Researcher: What surface of the target, a DUF3168 domain-containing protein, does this minibinder cover?

Target: MASAEYELQVAIVSRLKADSTLAALIGARVYDQPPTPVTYPYFTIGEAQTIRDDATCVSGGKVYLTMHAWSQAVGFPEVKRIAEAVVESLHLAPLALPTNRLVSIMHRQTRTFRDADGLTSHAVIDFVASTHKPLA

Starting binder: SERYRRLVRRYAPELREEFERIYERSGGKLPAEEIVAAALYRLLGEEGVAIDEEVEREVEEFGREAERLPEEEKFRRMGELALRLVRRAERRRQ

A model of the two together, with the target as the first chain:
């Protein structure tokens, strides 16, 4: 039986790769581990943290997800468009999980930075997902 | 079989339309290999097929091989791959 975190990562990657708006921006470049060398722009699924959050009648948790978009276009517009497409795809998305049940996935915040090299724009995109363990 | 041929005939034009849409929206900046993969992923998503590591490998390997194909053959082969993956997913649900 796979964890809620793993099932959620697989479902998120599947949904993002199927999103045409995102594909027009980054092609198929949605990664867990990006290749070396990497082609810009691209998107990665970052670290996740699960915090137990039992409700009255159910057992479950919250999975905090951090994702990253990277661009070397001039300024922030490209990385912001990528982040916006990801948020549109995932916020309140009805993701089907194999064994766990997704209650909700919600966008928390997006932060954009210029990396120290002065060339790379980086968006950090945070979500929280609430899950319930499978029913009997 | 008749159902098989009908599905392949349906998928190939849809995949061509999606390929052209992504190519146009990307401003011609994406390599054809990546657009082939993205078009397939869109169709698979619409058919309810999860894009796991196995599917990803098959689609991307095809995208690399498809660069040598004549345009009409490329979209026919894309349709055949899509059908194969949809049927596999249906069998695994049973």
């Amino acid at each position: 039986m796979a964890s809620a975190e793993y099932e959620l990562q697989v479902a998120i990657v599947s949904r993002l790769k199927a999103d045409s708006t995102l594909a027009a921006l980054i092609g198929a470049r949605v990664y867990d581990q990006p290749p070396t060398p990497v082609t810009y722009p691209y998107f990665t699924i970052g670290e996740a943290q699960t915090i137990r959050d039992d409700a009255t009648c159910v057992s479950g948790g919250k999975v905090y997800l951090t994702m990253h978009a990277w661009s070397q276009a001039v300024g922030f517009p490209e990385v912001k468009r990528i982040a916006e497409a990801v948020v549109e795809s995932l916020h309140l998305a009805p993701l089907a999980l194999p064994t766990n049940r997704l209650v909700s996935i919600m966008h928390r915040q997006t932060r954009t930075f210029r990396d120290a090299d002065g060339l790379t724009s980086h968006a950090v995109i945070d979500f929280v997902a609430s899950t319930h363990k499978p029913l009997a | 079989s008749e159902r098989y041929r009908r599905l392949v005939r349906r998928y190939a034009p849809e995949l061509r339309e999606e390929f052209e849409r992504i190519y146009e929206r990307s401003g011609g900046k994406l390599p054809a290999e990546e657009i082939v993969a993205a078009a397939l992923y869109r169709l698979l998503g619409e058919e309810g097929v999860a894009i796991d590591e196995e599917v990803e490998r098959e689609v991307e390997e095809f995208g690399r091989e498809a660069e040598r194909l004549p345009e009409e053959e490329k979209f026919r082969r894309m349709g055949e791959l899509a059908l194969r993956l949809v049927r596999r997913a249906e069998r695994r649900r049973q």

Modeller: It covers a mostly helical stretch from the target's Val10 to Ile26, plus the loop from Gly27 to Val30. Small alanines lie among polar residues such as Ser20, Lys17 and Arg29. All structures and outcomes here are computed, with no binding measurements behind them. Each variant is compared with the parent, the best design so far.

Researcher: Is binding gained or reduced with glutamate 34 to lysine and alanine 38 to glycine, both in the binder's second helix?

Modeller: Greatly reduced, by prediction. The parent's Glu34 forms a salt bridge with the target's Arg29, and Ala38 grazes the target's Ala23. The variant has no reliable placement. Lysine may repel Arg29 and glycine may loosen the helix, but their effects can't be separated.

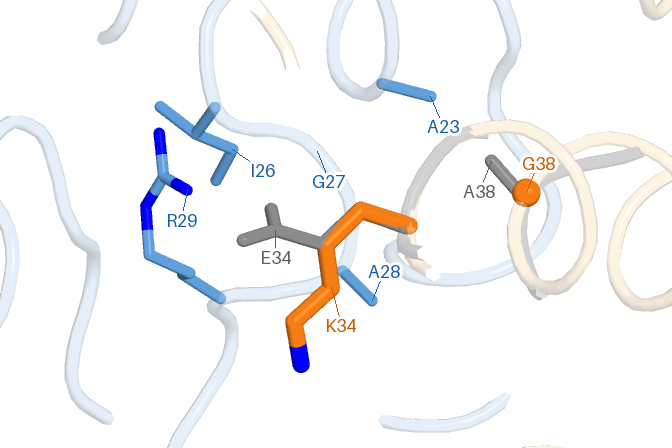
Lysine 34 and glycine 38 are overlaid near the target's Ala23 and Arg29, with old side chains gray, new ones orange and target residues blue. Each close-up shows one of several predicted models, with close polar atoms joined by dashes; some don't hold up in repeat predictions, and the text doesn't count them.

Researcher: Do serine 26 to tyrosine, in the first helix, and glutamate 34 to lysine improve recognition?

Modeller: No, predicted recognition worsens sharply. The binder's Ser26 rests against the target's Ala24, where a tyrosine ring may not fit, and the charge facing Arg29 is again reversed. No dependable complex emerges.

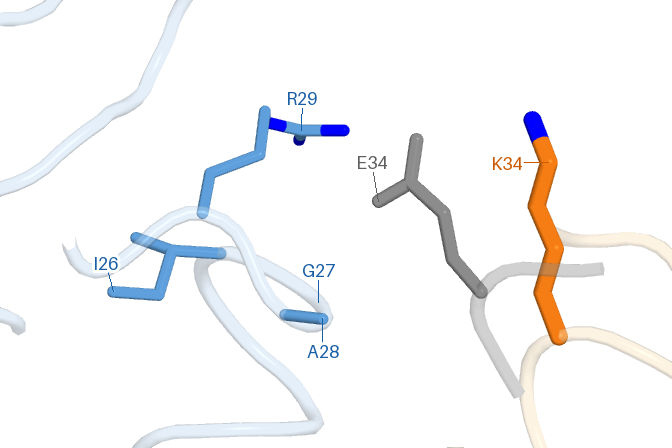
Glutamate 34 to lysine is overlaid near the target's Ala28 and Arg29.

Researcher: Does the variant with arginine 42 to serine and isoleucine 51 to tyrosine outperform the parent?

Modeller: No, it is predicted to underperform. Arg42, in the second helix, hydrogen bonds to the target's Ser20. Ile51, in the following loop, lies against the target's Ser14 and Lys17, with a backbone hydrogen bond to Ser14. The variant's position is uncertain; serine may be too short, or tyrosine too bulky.

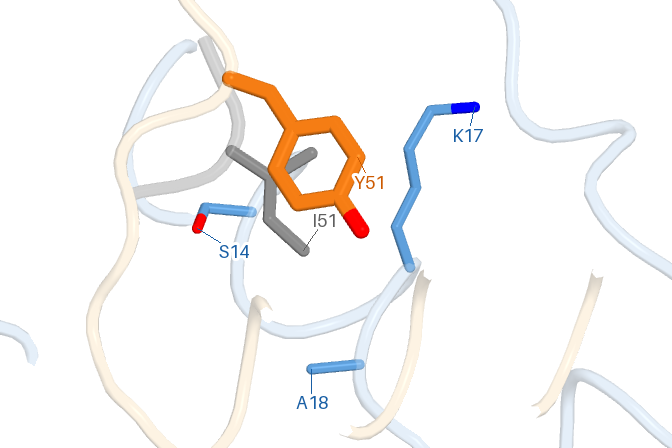
Isoleucine 51 to tyrosine is overlaid near the target's Ser14 and Lys17.

Researcher: Does affinity improve with tyrosine 41 to valine and isoleucine 51 to asparagine?

Modeller: No, predicted affinity drops steeply. Tyr41, in the second helix, and Ile51 both touch the target's Lys17, whose long hydrocarbon stem suits nonpolar neighbours. A smaller valine and a polar asparagine plausibly remove that cover, and the binder finds no settled position.

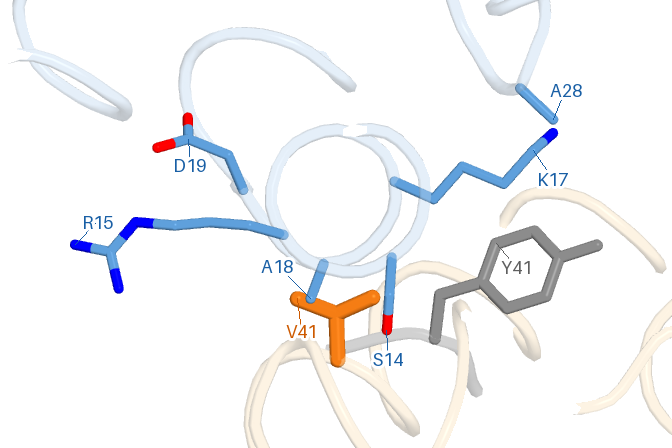
Tyrosine 41 to valine is overlaid near the target's Lys17 and Ala28.

Researcher: Is binding gained or reduced with glutamate 34 to glycine and isoleucine 51 to phenylalanine?

Modeller: Reduced, in the prediction, with no trustworthy arrangement. Glycine cannot pair with the target's Arg29. Phenylalanine keeps position 51 hydrophobic, but its flat ring may fit the target's Ser14 and Lys17 less well than isoleucine does.

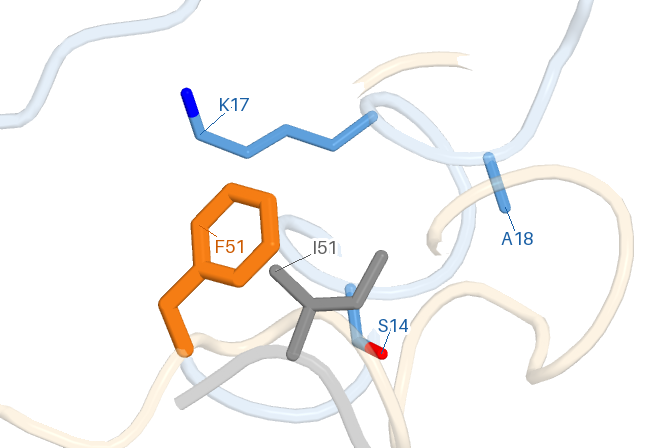
Isoleucine 51 to phenylalanine is overlaid near the target's Ser14 and Lys17.

Researcher: Do alanine 37 to lysine and proline 70 to serine confer better recognition?

Modeller: Yes, predicted recognition improves greatly. In the second helix, Ala37 only skims the target's Ala28, whereas Lys37 sits against it, presumably because the longer chain spans the gap. Position 70, in a binder loop, has no lasting target contact either way. Lysine offers the visible explanation, but serine could contribute indirectly. Both replacements pass into the new parent.

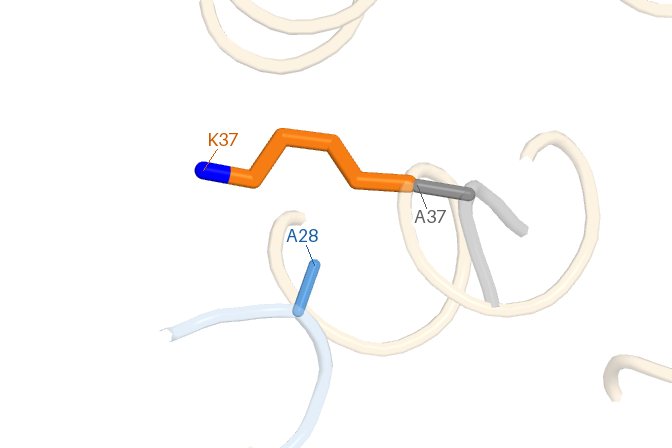
Alanine 37 to lysine is shown beside the target's Ala28.

Researcher: Does the variant with leucine 30 to lysine and alanine 50 to valine, both in binder loops, outperform this parent?

Modeller: No, it is expected to underperform badly. Leu30 makes a nonpolar contact with the target's Ala24, and Ala50 brushes the target's Val10 and Ser14. Adding charge at the first or bulk at the second could explain why no convincing complex forms.

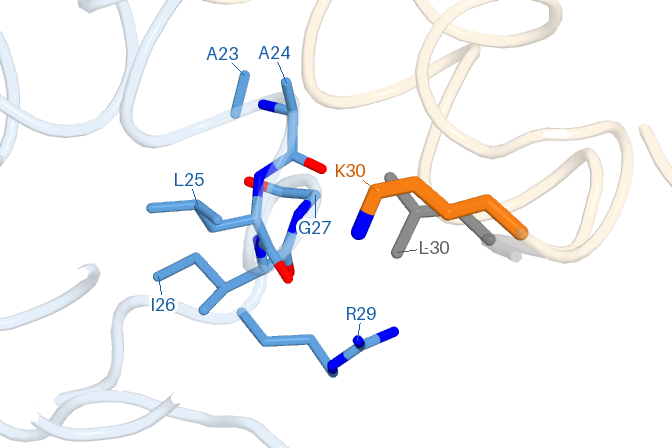
Leucine 30 to lysine is overlaid near the target's Ala24 and Gly27.

Researcher: Is affinity higher with arginine 42 to aspartate and isoleucine 51 to aspartate?

Modeller: No, computed affinity is much lower, and the binder shifts. In this parent, Arg42 lightly touches the target's Lys17, Ala18 and Ser20, while Ile51 holds Ser14 and Lys17. In the variant, Asp42 grazes the target's His91, Asp51 forms a salt bridge with its Arg108, and Leu30 meets its Ser104. Those contacts apparently don't compensate for leaving the original site.

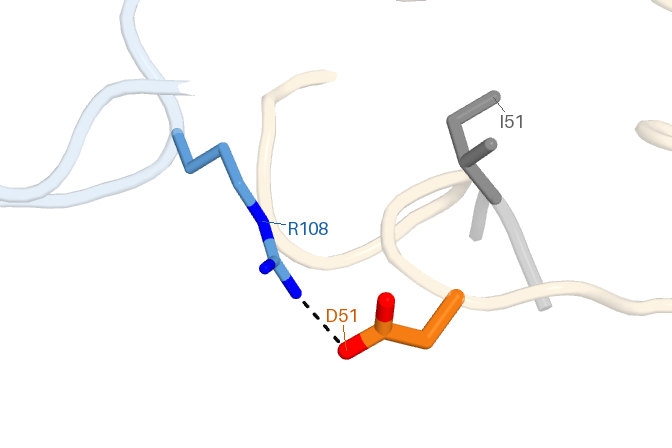
Isoleucine 51 to aspartate is shown by the target's Arg108, with the old binder laid onto the new pose.

Researcher: Is binding gained or reduced with serine 26 to isoleucine and alanine 38 to leucine?

Modeller: Much reduced, as modelled, and the placement is unreliable. The binder's Ser26 already meets the target's Ala24, and Ala38 sits just off its Lys17, Ala23, Gly27 and Ala28. Larger hydrophobic side chains may hold these close surfaces apart.

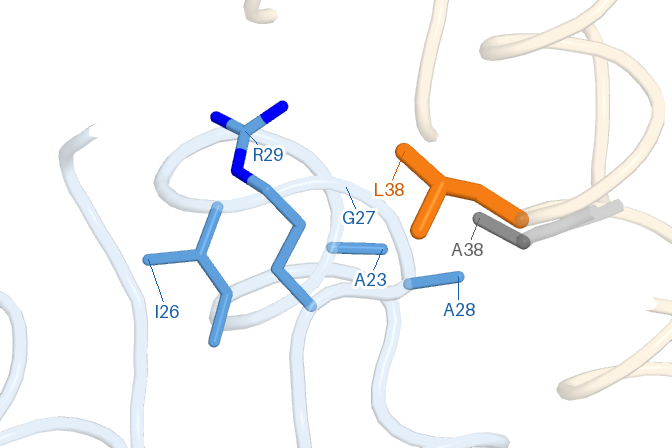
Alanine 38 to leucine is overlaid near the target's Ala23, Gly27 and Ala28.

Researcher: Do leucine 30 to tyrosine and isoleucine 51 to valine improve recognition?

Modeller: No, expected recognition is far poorer, with no clear binding position. Tyrosine puts a rigid ring where leucine meets the target's Ala24, and valine offers one carbon less toward its Ser14 and Lys17. Shape may matter as much as hydrophobicity at either position.

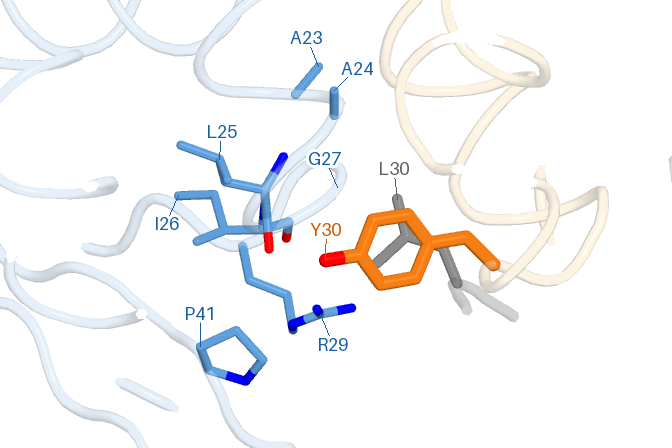
Leucine 30 to tyrosine is shown near the target's Ala24 and Gly27.

Researcher: Does the variant with glutamate 34 to leucine and glutamate 60 to aspartate outperform the parent?

Modeller: No, it is predicted to fall far short. Glu34 now lies against the target's Arg29 and hydrogen bonds to the backbone of its Ala28, a bond leucine's side chain cannot make. Glu60, in the third helix, began with a salt bridge to the target's Lys17 but now only skims Lys17 and Ala28; aspartate has less reach. The resulting complex is ill defined.

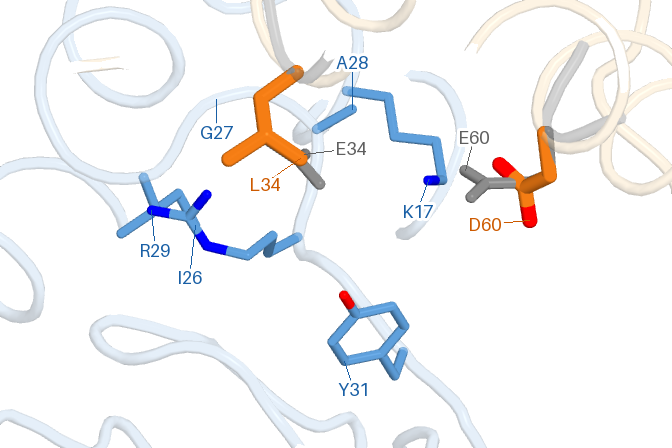
Leucine 34 and aspartate 60 are overlaid near the target's Lys17, Ala28 and Arg29.

Researcher: Does affinity improve with isoleucine 22 to valine and alanine 89 to lysine?

Modeller: Yes, predicted affinity improves. In the first helix, Val22 rests on the target's Ala23 just as Ile22 does. Position 89, in the fourth helix, has no consistent target contact before or after. The contacts don't explain the gain, and neither replacement can claim it alone. Both are carried forward in the parent.

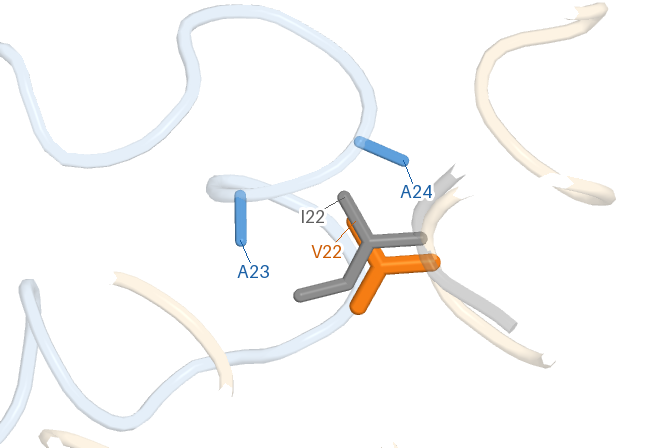
Isoleucine 22 to valine is shown beside the target's Ala23 and Ala24.

Researcher: Is binding gained or reduced with glutamate 18 to histidine and alanine 38 to valine?

Modeller: Strongly reduced, the prediction says, with no credible placement. Glu18, in the first helix, hydrogen bonds to the target's Ser20, which histidine may not reach. Branched valine may crowd the space where Ala38 grazes the target's Lys17, Ala23 and Ala28.

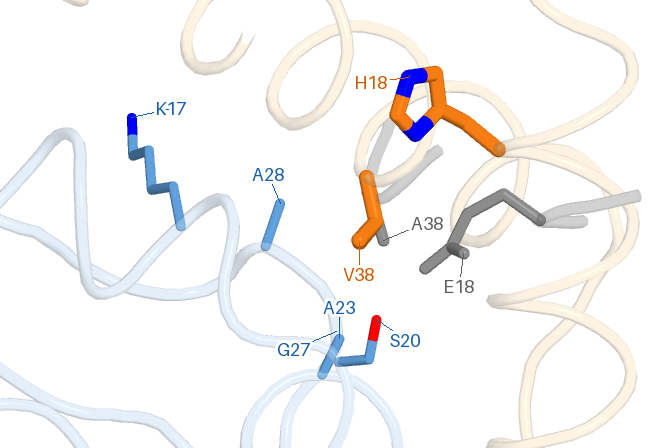
Histidine 18 and valine 38 are shown near the target's Ser20, Ala23 and Ala28.

Researcher: Do arginine 21 to histidine, in the first helix, and glutamate 60 to glutamine confer better recognition?

Modeller: No, modelled recognition worsens considerably. His21 brushes the target's Ser20 as arginine does, while Gln60 loses the faint contacts with its Lys17 and Ala28. Elsewhere, the binder's Glu18 and Arg42 lose their hydrogen bonds to Ser20, and Ile51 leaves Lys17. Ala38 gains contact with the target's Gly27, and Arg42 with its Ala18, including a backbone hydrogen bond. Altering peripheral charges seems to disturb the wider interface.

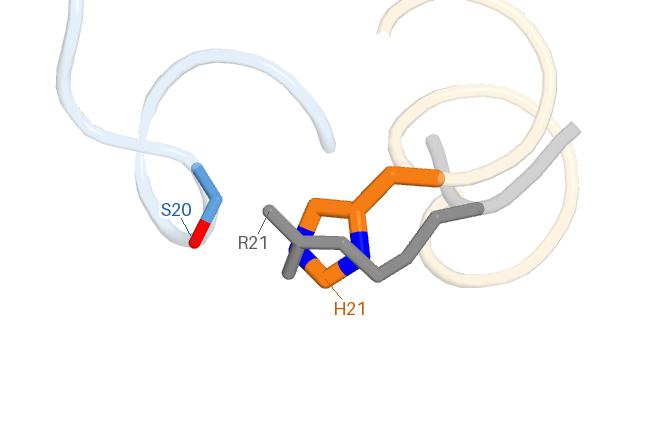
Arginine 21 to histidine is shown beside the target's Ser20.

Researcher: Does the variant with arginine 25 to alanine and tyrosine 41 to histidine outperform the parent?

Modeller: No, it is computed to do far worse. Arg25, in the first helix, hydrogen bonds to the target's Thr21, which alanine's methyl cannot do. Tyr41 spans the target's Lys17 and Ala28, and the smaller, more polar histidine may cover them poorly. The binder's location becomes uncertain.

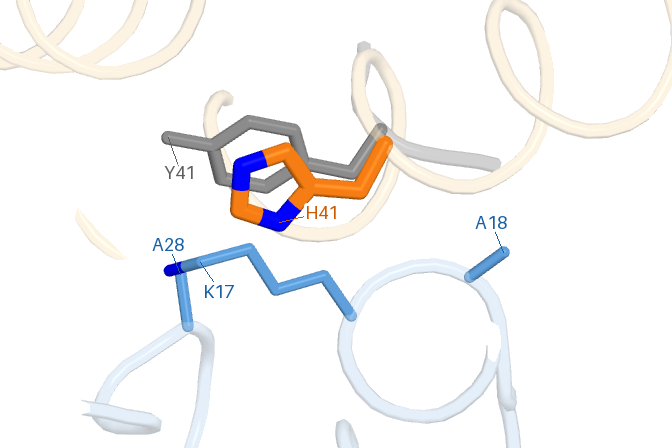
Tyrosine 41 to histidine is overlaid near the target's Lys17 and Ala28.

Researcher: Is affinity higher with arginine 25 to lysine and alanine 50 to isoleucine?

Modeller: No, expected affinity drops heavily, without a dependable complex. Lysine keeps the charge but lacks arginine's reach and hydrogen-bonding geometry toward the target's Thr21. Isoleucine, like valine earlier, may be too large where Ala50 skims the target's Val10 and Ser14.

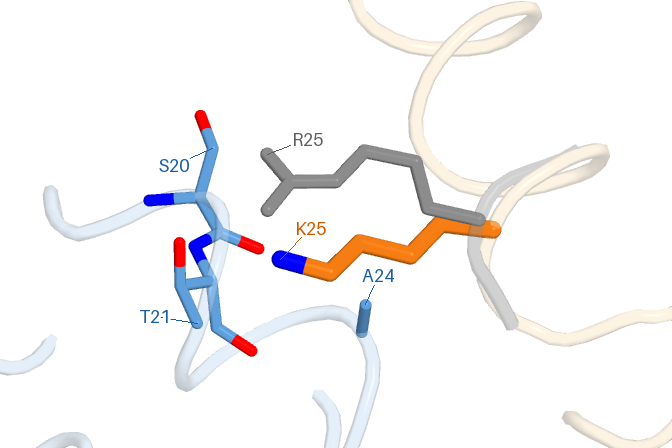
Arginine 25 to lysine is overlaid near the target's Thr21.

Researcher: Which design is best overall?

Modeller: The one carrying Val22, Lys37, Ser70 and Lys89. It is predicted to bind far better than the starting binder, with a confidently modelled interface.

Final binder: SERYRRLVRRYAPELREEFERVYERSGGKLPAEEIVKAALYRLLGEEGVAIDEEVEREVEEFGREAERLSEEEKFRRMGELALRLVRRKERRRQ

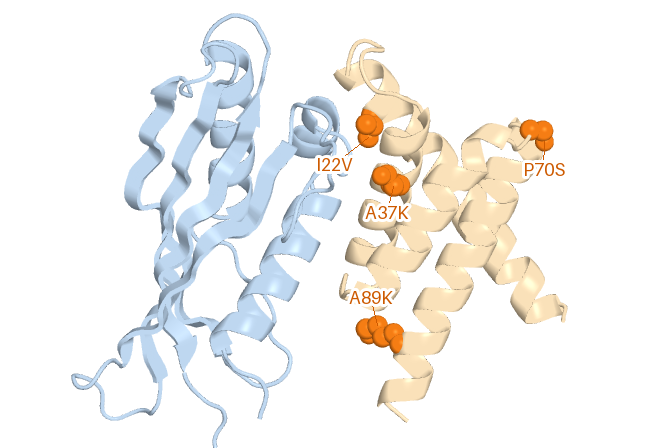
The final complex shows the target in pale blue, the binder in pale orange and side chains differing from the start as orange spheres.

Researcher: What does this target want from a binder?

Modeller: The predictions favor compact side chains against its alanines: Val22 on Ala23, and Ser26 and Leu30 on Ala24. They favor hydrogen-bonding partners for its polar residues: Glu18 and Arg42 for Ser20, and Arg25 for Thr21. Its Lys17 suits packing from Tyr41 and Ile51 plus a salt bridge from Glu56, with the backbone of Ile51 also bonding to Ser14. Its loop suits the long Lys37 against Ala28, and the acidic Glu34 beside Arg29, bonded to Ala28's backbone.

They disfavor variants that remove the acid at binder position 34, replace Ile51, shrink Tyr41 or Arg25, enlarge Ser26 or Ala50, or change Leu30, Ala38 or Glu60. Every replacement comes paired with another, so these preferences remain inferences, firmest where several different substitutions at one position agree.